# Mutating a minibinder against arsenate reductase

The target is arsenate reductase from Alphaproteobacteria, possibly a single domain of it.

Target sequence: MILYGIKTCDTCRKALKALAAAGHKVRFHDVRAVPLGPDDRSRLIEALGDAIVNRASATWRGLPPEARTGTTDALIAAHPTLMKRPVIDTGRAIHLGWGADVQAALLQ

Starting binder sequence: GELIFNVKEIMDLVFNVVRDHEGARKELKKVEKEYGEGISLEQAMELRRKVMKIAIKHEVDTLEVAEVFDVMEKLAKEAVEAAEAKKANQ

The two are predicted to dock like this:
Amino acid sequence: MILYGIKTCDTCRKALKALAAAGHKVRFHDVRAVPLGPDDRSRLIEALGDAIVNRASATWRGLPPEARTGTTDALIAAHPTLMKRPVIDTGRAIHLGWGADVQAALLQ
Amino acid sequence: GELIFNVKEIMDLVFNVVRDHEGARKELKKVEKEYGEGISLEQAMELRRKVMKIAIKHEVDTLEVAEVFDVMEKLAKEAVEAAEAKKANQ
């Protein structure tokens, strides 16, 4: 199980704690420290589509209009902080966020 | 001209960073109420200091919070530059 996020993100810390308490062995991947490689981006984007992009972020607000027309892959490659977090890859499924549905799926 | 900052826009971006942290959100809402809708650079620097203090206290991502203020300053400068360019063409 891999959790993609940012180490200082509050939701990522909560998810890591809950997953560990439930007995999962979770590898944490800090996308700000170690940018996603092309294979990881492709796999996550295939599963999640454009939903992976945080259009409410300061990073998005600061982009010029022409930069916002890039592909999801190009946006995430150039700007890791645009990625919504956490993204949790169980090996069988890829989950976006830490909502009740994700918690129900992973904490039982 | 003079740099003017939209407090609601700044704080909406800050609230996105701390969206899952109720303690930080409560304190930040109180800070937001201290300001009008448009503020000067001096007031924006004061707001930044108060927001950063709260972010540190609650152990939220201070780099991402600081980015909000960096982006908003950049956009304010671009708006002034664009307005001055239009005056020069008239």

Nothing here is measured in a lab: structures and outcomes alike are computed predictions.

## Leu75Gln

Problem: The starting design is the first reference. Its Leu75, on helix 4, rests against target Arg61. What happens when it becomes glutamine?

Solution: Computed binding goes down sharply, and Leu75 stays. The variant has no reliable placement on the target, so its contacts cannot be read. Leucine probably covers the hydrocarbon stretch of the arginine side chain better than a polar amide can.

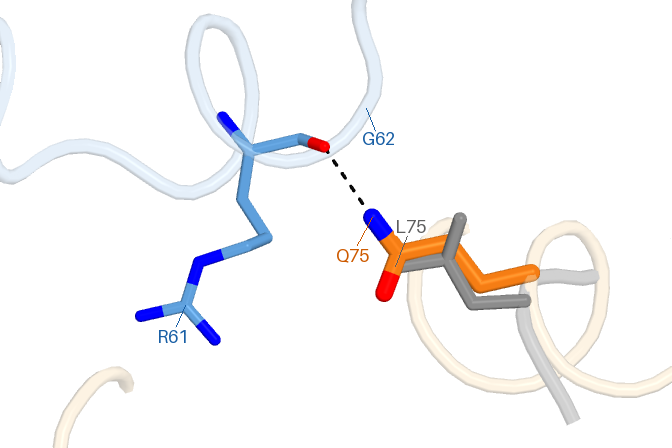
Leu75Gln near target Arg61 and Gly62, with the old side chain gray, the new one orange and target residues blue. In every panel, a dashed line is a polar contact in that particular model; the text goes by what most predictions agree on, which may be fewer bonds.

## Asn16Glu

Problem: Asn16, on binder helix 1, lies against target Ala56. How does a longer, negatively charged glutamate fare?

Solution: The mutation is predicted to strengthen binding, and this variant becomes the reference. Glu16 keeps the Ala56 contact and adds a hydrogen bond to target Asn54, probably thanks to its extra reach. Elsewhere, binder Glu67 settles against target Thr59, while binder Leu13 loses touch with target Arg61.

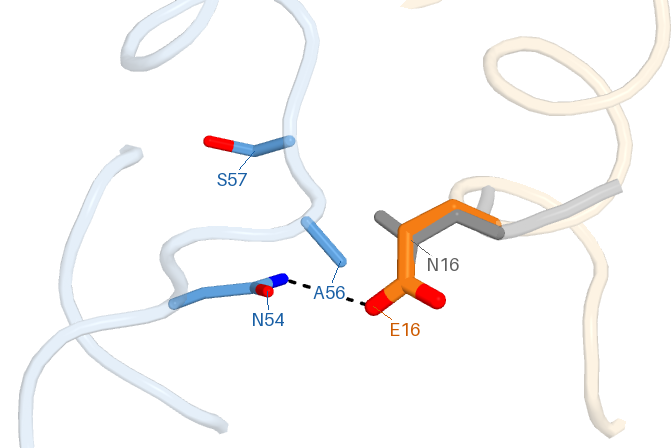
Asn16Glu beside target Asn54, Ala56 and Ser57.

## Glu9Gln, Glu59Phe and Asp61Gln

Problem: Binder Glu9 forms a salt bridge with target Arg61, and binder Glu59 grazes target Arg13. Binder Asp61 nestles against target Thr8, hydrogen-bonds to it and pairs with target Arg32. What follows from neutralizing all three acids?

Solution: The calculation strongly disfavors the variant, so the reference stands. No dependable binding arrangement emerges. Giving up two salt bridges is a plausible cause, though the individual effects cannot be separated.

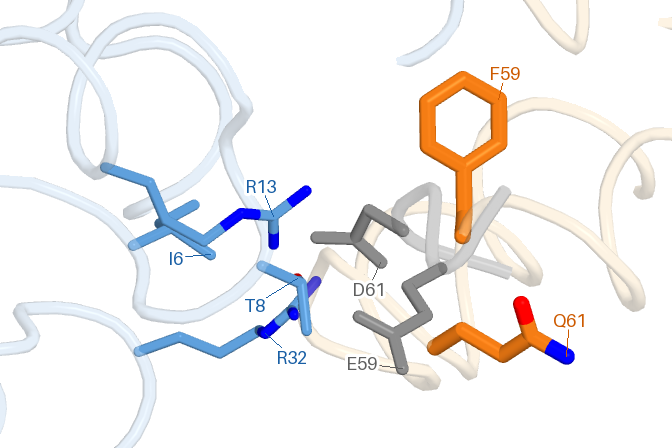
Asp61Gln and Glu59Phe overlaid on the reference pose, with target Ile6, Thr8, Arg13 and Arg32.

## Glu64Gln

Problem: Glu64, on binder helix 4, makes a salt bridge with target Arg85. What does glutamine, similar in size but uncharged, do here?

Solution: It is predicted to weaken binding, and Glu64 is retained. Gln64 still reaches Arg85, but a hydrogen bond replaces the salt bridge. Since the shape hardly changes, the charge itself appears to contribute.

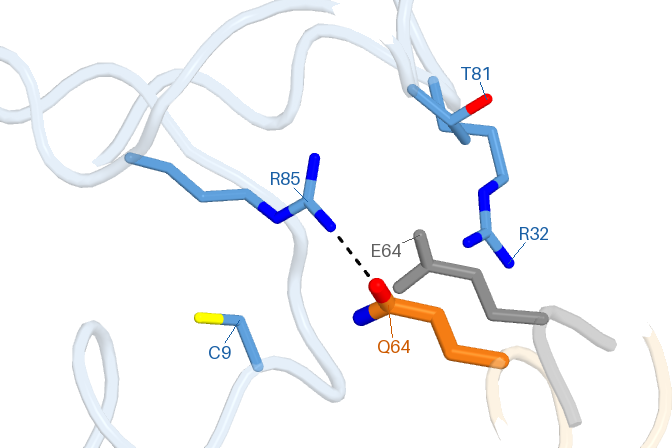
Glu64Gln with target Cys9, Arg32, Thr81 and Arg85.

## Glu16Lys and Glu67Ser

Problem: Binder Glu16 hydrogen-bonds to target Asn54 and touches target Ala56. Glu67, on binder helix 4, lies against target Thr59 and hydrogen-bonds to it. What if the first reverses its charge and the second shrinks to serine?

Solution: Together they are predicted to destabilize the complex greatly, and neither is kept. The binder's position becomes uncertain. Lysine cannot accept a hydrogen bond as glutamate does, and serine may fall short of Thr59; either could be responsible.

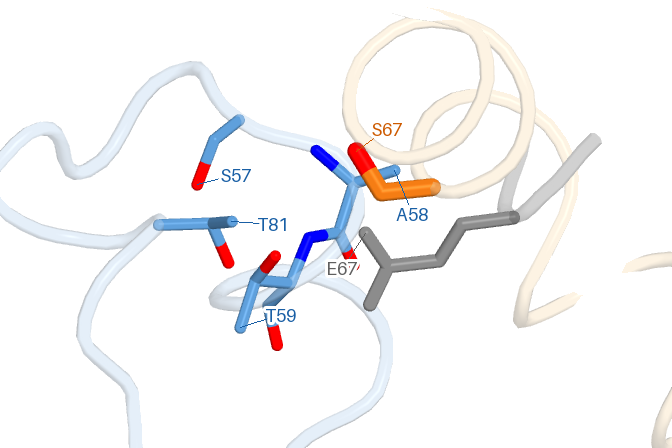
Glu67Ser overlaid on the reference pose, near target Ser57, Ala58, Thr59 and Thr81.

## Glu16Asp, Arg19Met and Glu64Asp

Problem: Binder Glu16 contacts target Asn54 and Ala56. Target Arg85 forms a salt bridge with binder Glu64 and is brushed by binder Arg19, in a loop. How does shortening both acids while making position 19 nonpolar turn out?

Solution: Computed binding falls steeply, leaving the reference unchanged. The variant yields no trustworthy contacts. Aspartate keeps the charge but is one methylene shorter, so lost reach is a reasonable guess, although Met19 may also contribute.

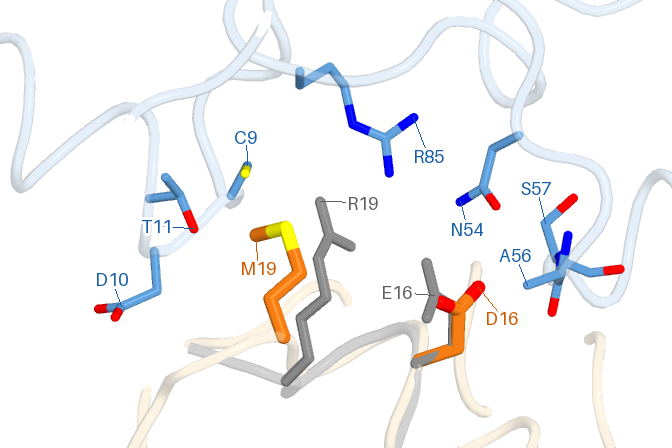
Arg19Met and Glu16Asp overlaid on the reference pose, with target residues including Thr11, Asn54, Ala56 and Arg85.

## Glu59Arg, Asp61Asn and Lys74Leu

Problem: In a binder loop, Glu59 skims target Arg13, while Asp61 engages target Thr8 and Arg32. Lys74, on binder helix 4, hydrogen-bonds to the backbone of target Gly62. What is the effect of replacing all three?

Solution: The set is heavily disfavored by the calculation and is dropped. With no settled pose, the explanation is tentative. The loop loses two negative charges and gains a positive one beside two target arginines, and a leucine side chain cannot hydrogen-bond to Gly62.

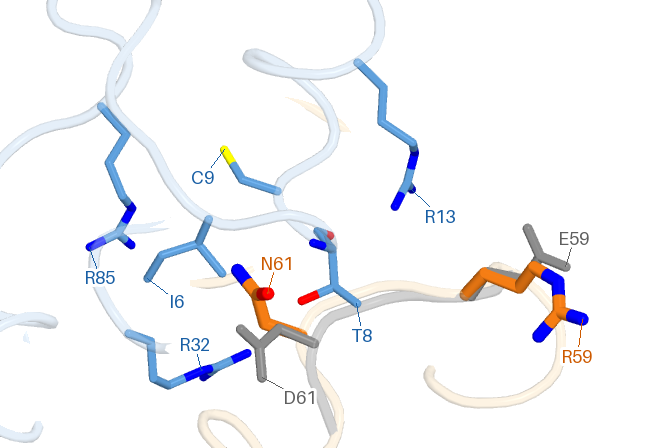
Asp61Asn and Glu59Arg overlaid on the reference pose, with target residues including Thr8, Arg13, Arg32 and Arg85.

## Arg19Leu, Val71Trp and Leu75Gln

Problem: Binder Arg19 has marginal contact with target Arg85. On binder helix 4, Val71 sits against target Ala58, Arg61 and Gly62, and Leu75 meets that same arginine. How do leucine, tryptophan and glutamine compare?

Solution: Predicted binding is far weaker, so none is carried forward. The binder cannot be placed with confidence. Leu75Gln is already strongly disfavored alone and may suffice to explain this; crowding by tryptophan is possible but is not isolated.

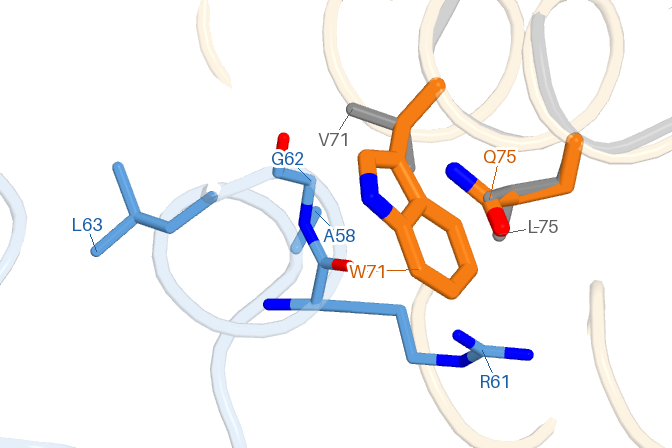
Val71Trp and Leu75Gln overlaid on the reference pose, beside target Ala58, Arg61, Gly62 and Leu63.

## Glu16Arg and Arg19Lys

Problem: Binder Glu16 bonds to target Asn54 and leans on target Ala56, while binder Arg19 just reaches target Arg85. What comes of a charge reversal at the first and a conservative swap at the second?

Solution: The complex is predicted to be much less stable, and the reference holds. Arg16 still touches Ala56 and hydrogen-bonds to its backbone, but the Asn54 bond is gone. Lys19 only grazes target Thr11. Binder Asp20 also loses its hydrogen bonds to target Thr11 and Lys14, and binder His21 leaves target Asp10. The new bond apparently cannot make up for these losses.

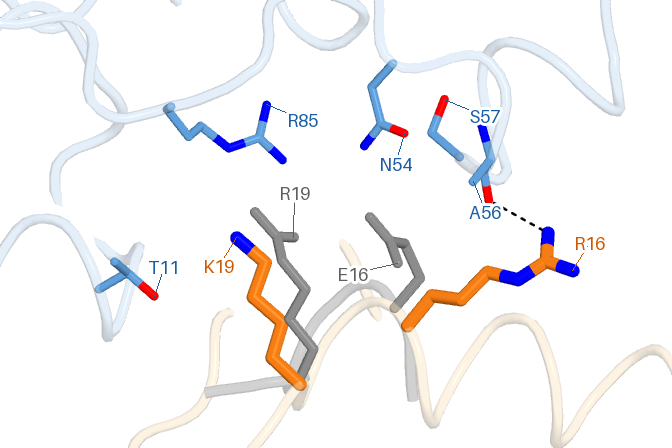
Glu16Arg and Arg19Lys with target Thr11, Asn54, Ala56, Ser57 and Arg85.

## Glu9Trp and His21Arg

Problem: Glu9, on binder helix 1, pairs with target Arg61, and His21, in a binder loop, touches target Asp10. How do tryptophan and arginine perform in their places?

Solution: Computed binding drops a long way, and both mutations are discarded. No credible pose is found. Arg21 could in principle pair with Asp10, but the loss of the Glu9 salt bridge or the added bulk may outweigh any such benefit.

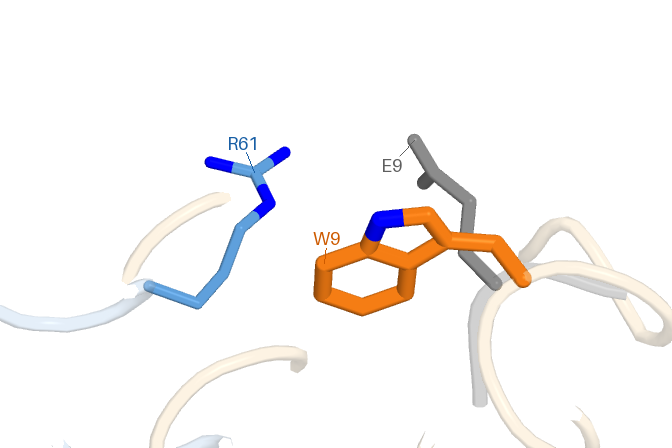
Glu9Trp overlaid on the reference pose, next to target Arg61.

## Leu13Glu and Asp61Met

Problem: Leu13, on binder helix 1, covers target Ala58, and binder Asp61 bonds with target Thr8 and Arg32. What if the nonpolar position turns acidic and the acidic one nonpolar?

Solution: This pair is predicted to weaken binding severely and is not adopted. The new contacts are too uncertain to describe. Both changes look mismatched: glutamate brings a charge to an alanine methyl group, and methionine offers no charge to Arg32.

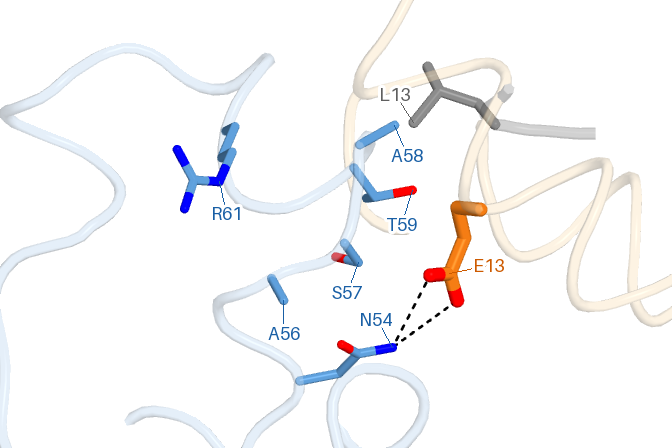
Leu13Glu among target residues including Ala56, Ala58 and Arg61.

## Glu16Met

Problem: Binder Glu16 touches target Ala56 and hydrogen-bonds to target Asn54. What does methionine, comparably long but nonpolar, change?

Solution: The calculation disfavors it by a wide margin, so Glu16 remains. Met16 preserves the Ala56 contact but makes no bond to Asn54. This suggests that length alone is insufficient and that glutamate's polar tip matters.

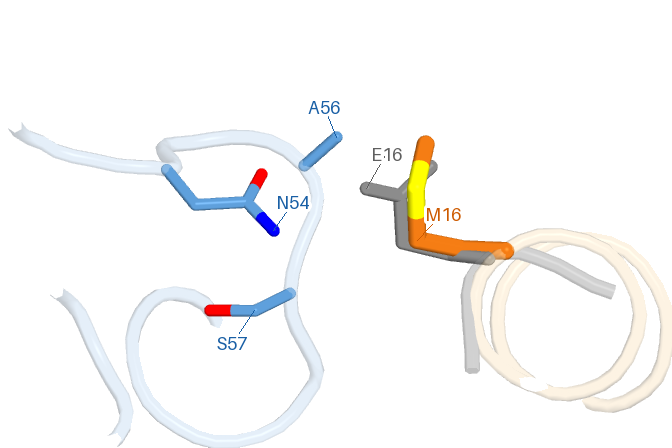
Glu16Met beside target Asn54, Ala56 and Ser57.

## Glu2Pro, Arg19Gln and Val60Ser

Problem: All three positions lie in binder loops. Glu2 and Val60 have no consistent target contact, and Arg19 only brushes target Arg85. What results from proline, glutamine and serine?

Solution: Computed binding goes up, and all three enter the new reference. Gln19 hydrogen-bonds to both the side chain and the backbone of target Thr11. Ser60 lightly touches target Thr8, Pro2 makes no lasting contact, and binder Val71 loses its contact with target Ala58. The Thr11 bonds are the most visible explanation, but no single mutation can be credited.

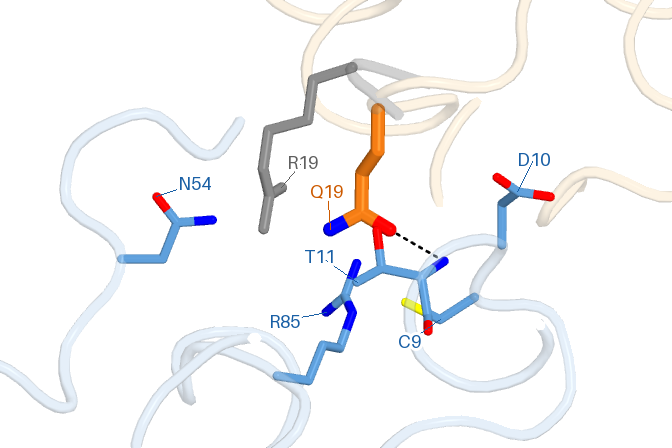
Arg19Gln with target Cys9, Asp10, Thr11, Asn54 and Arg85.

## Glu64Asp

Problem: In this reference, binder Glu64 rests on target Thr81 as well as pairing with target Arg85. What happens when it alone is shortened?

Solution: A large destabilization of the complex is predicted, and Glu64 is kept. The variant lacks a well-defined pose. Its charge is unchanged, so reach is the likely issue. The milder penalty for glutamine, in an earlier reference, hints that length matters even more than charge here.

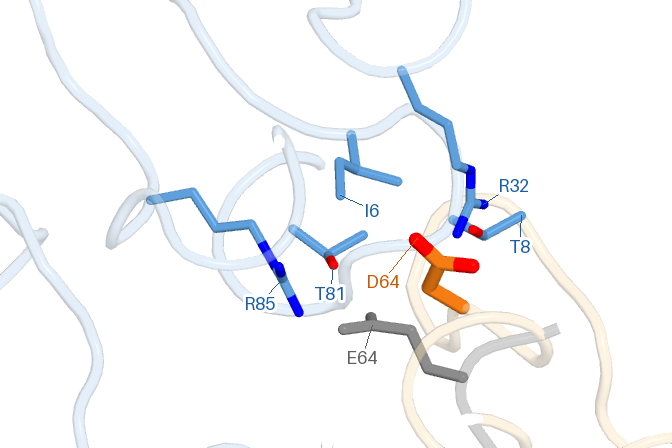
Glu64Asp overlaid on the reference pose, with target Ile6, Thr8, Arg32, Thr81 and Arg85.

## Gln19Met and Glu64Asp

Problem: Binder Gln19 hydrogen-bonds to target Thr11, and binder Glu64 contacts target Thr81 and Arg85. How does methionine at 19 combine with aspartate at 64?

Solution: Predicted binding weakens greatly, and the reference is unchanged. Again the binder finds no convincing position. Glu64Asp could account for this alone, so the cost of removing the Gln19 amide cannot be judged.

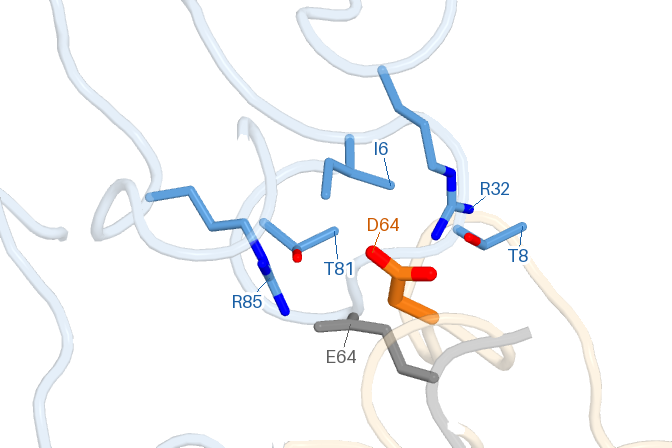
Glu64Asp from this variant overlaid on the reference pose, near target residues including Arg32, Thr81 and Arg85.

## His21Asn and Lys53Ala

Problem: Binder His21 lies against target Asp10, while Lys53, on binder helix 3, has no persistent target contact. What do two smaller side chains bring?

Solution: The pair is predicted to stabilize the complex, and the variant becomes the reference. Asn21 stays against Asp10 and adds a hydrogen bond to it, while Ala53 remains outside the interface. An amide donor suits a carboxylate, which may explain the gain, though an indirect effect of Lys53Ala cannot be excluded.

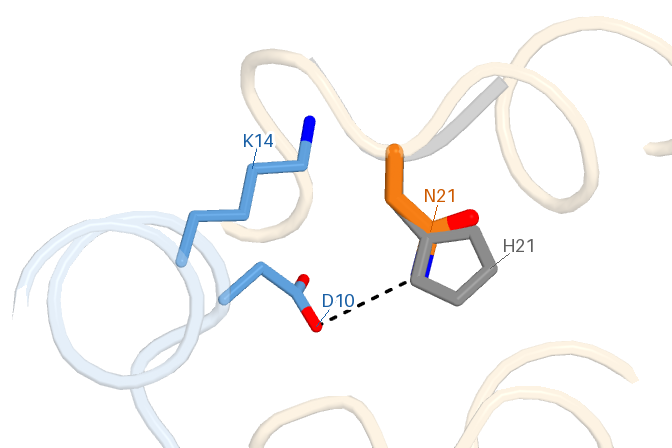
His21Asn beside target Asp10 and Lys14.

## Leu63Pro

Problem: Leu63, near the start of binder helix 4, presses against target Arg32. How does proline fare there?

Solution: Proline is strongly disfavored by the calculation, and Leu63 stays. No reliable pose shows why. Proline probably gives up leucine's contact with Arg32, and its constrained backbone may displace the neighboring binder acids Asp61 and Glu64.

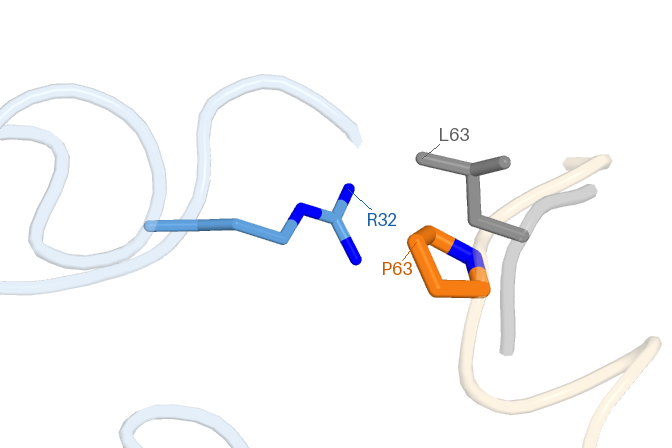
Leu63Pro overlaid on the reference pose, next to target Arg32.

## The resulting design

The best design overall carries Glu2Pro, Asn16Glu, Arg19Gln, His21Asn, Lys53Ala and Val60Ser. Its computed binding is far stronger than that of the starting design, and its interface is predicted with confidence.

Final binder sequence: GPLIFNVKEIMDLVFEVVQDNEGARKELKKVEKEYGEGISLEQAMELRRKVMAIAIKHESDTLEVAEVFDVMEKLAKEAVEAAEAKKANQ

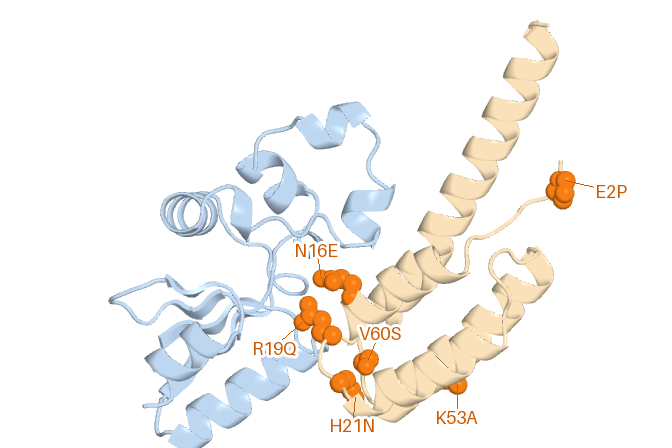
The whole final complex, with the target pale blue, the binder pale orange and side chains that differ from the start as orange spheres.

## What this target wants from a binder

The predictions favor acids facing the target's arginines: binder Glu9 at Arg61, Asp61 at Arg32 and Glu64 at Arg85. The evidence is clearest at position 64, where both length and charge appear to count; positions 9 and 61 change only alongside others. Glutamate is also preferred at binder position 16, where it reaches target Asn54.

Near target Asp10 and Thr11, the favored designs use neutral polar loop residues. In the final complex, binder Gln19 hydrogen-bonds to Thr11, and binder Asn21 and Ser60 to Asp10, though none is tested alone. Binder Glu67 and Lys74 add hydrogen bonds to target Thr59 and Gly62.

Aliphatic side chains complete the surface: binder Leu13 and Val68 on target Ala58, binder Val71 and Leu75 on target Arg61, and binder Leu63 on target Arg32.

The calculations argue against shortening or neutralizing binder Glu64, and against methionine at 16, proline at 63 or glutamine at 75. They also disfavor every tested combination that puts a positive charge at 16 or removes the acid at 9 or 61.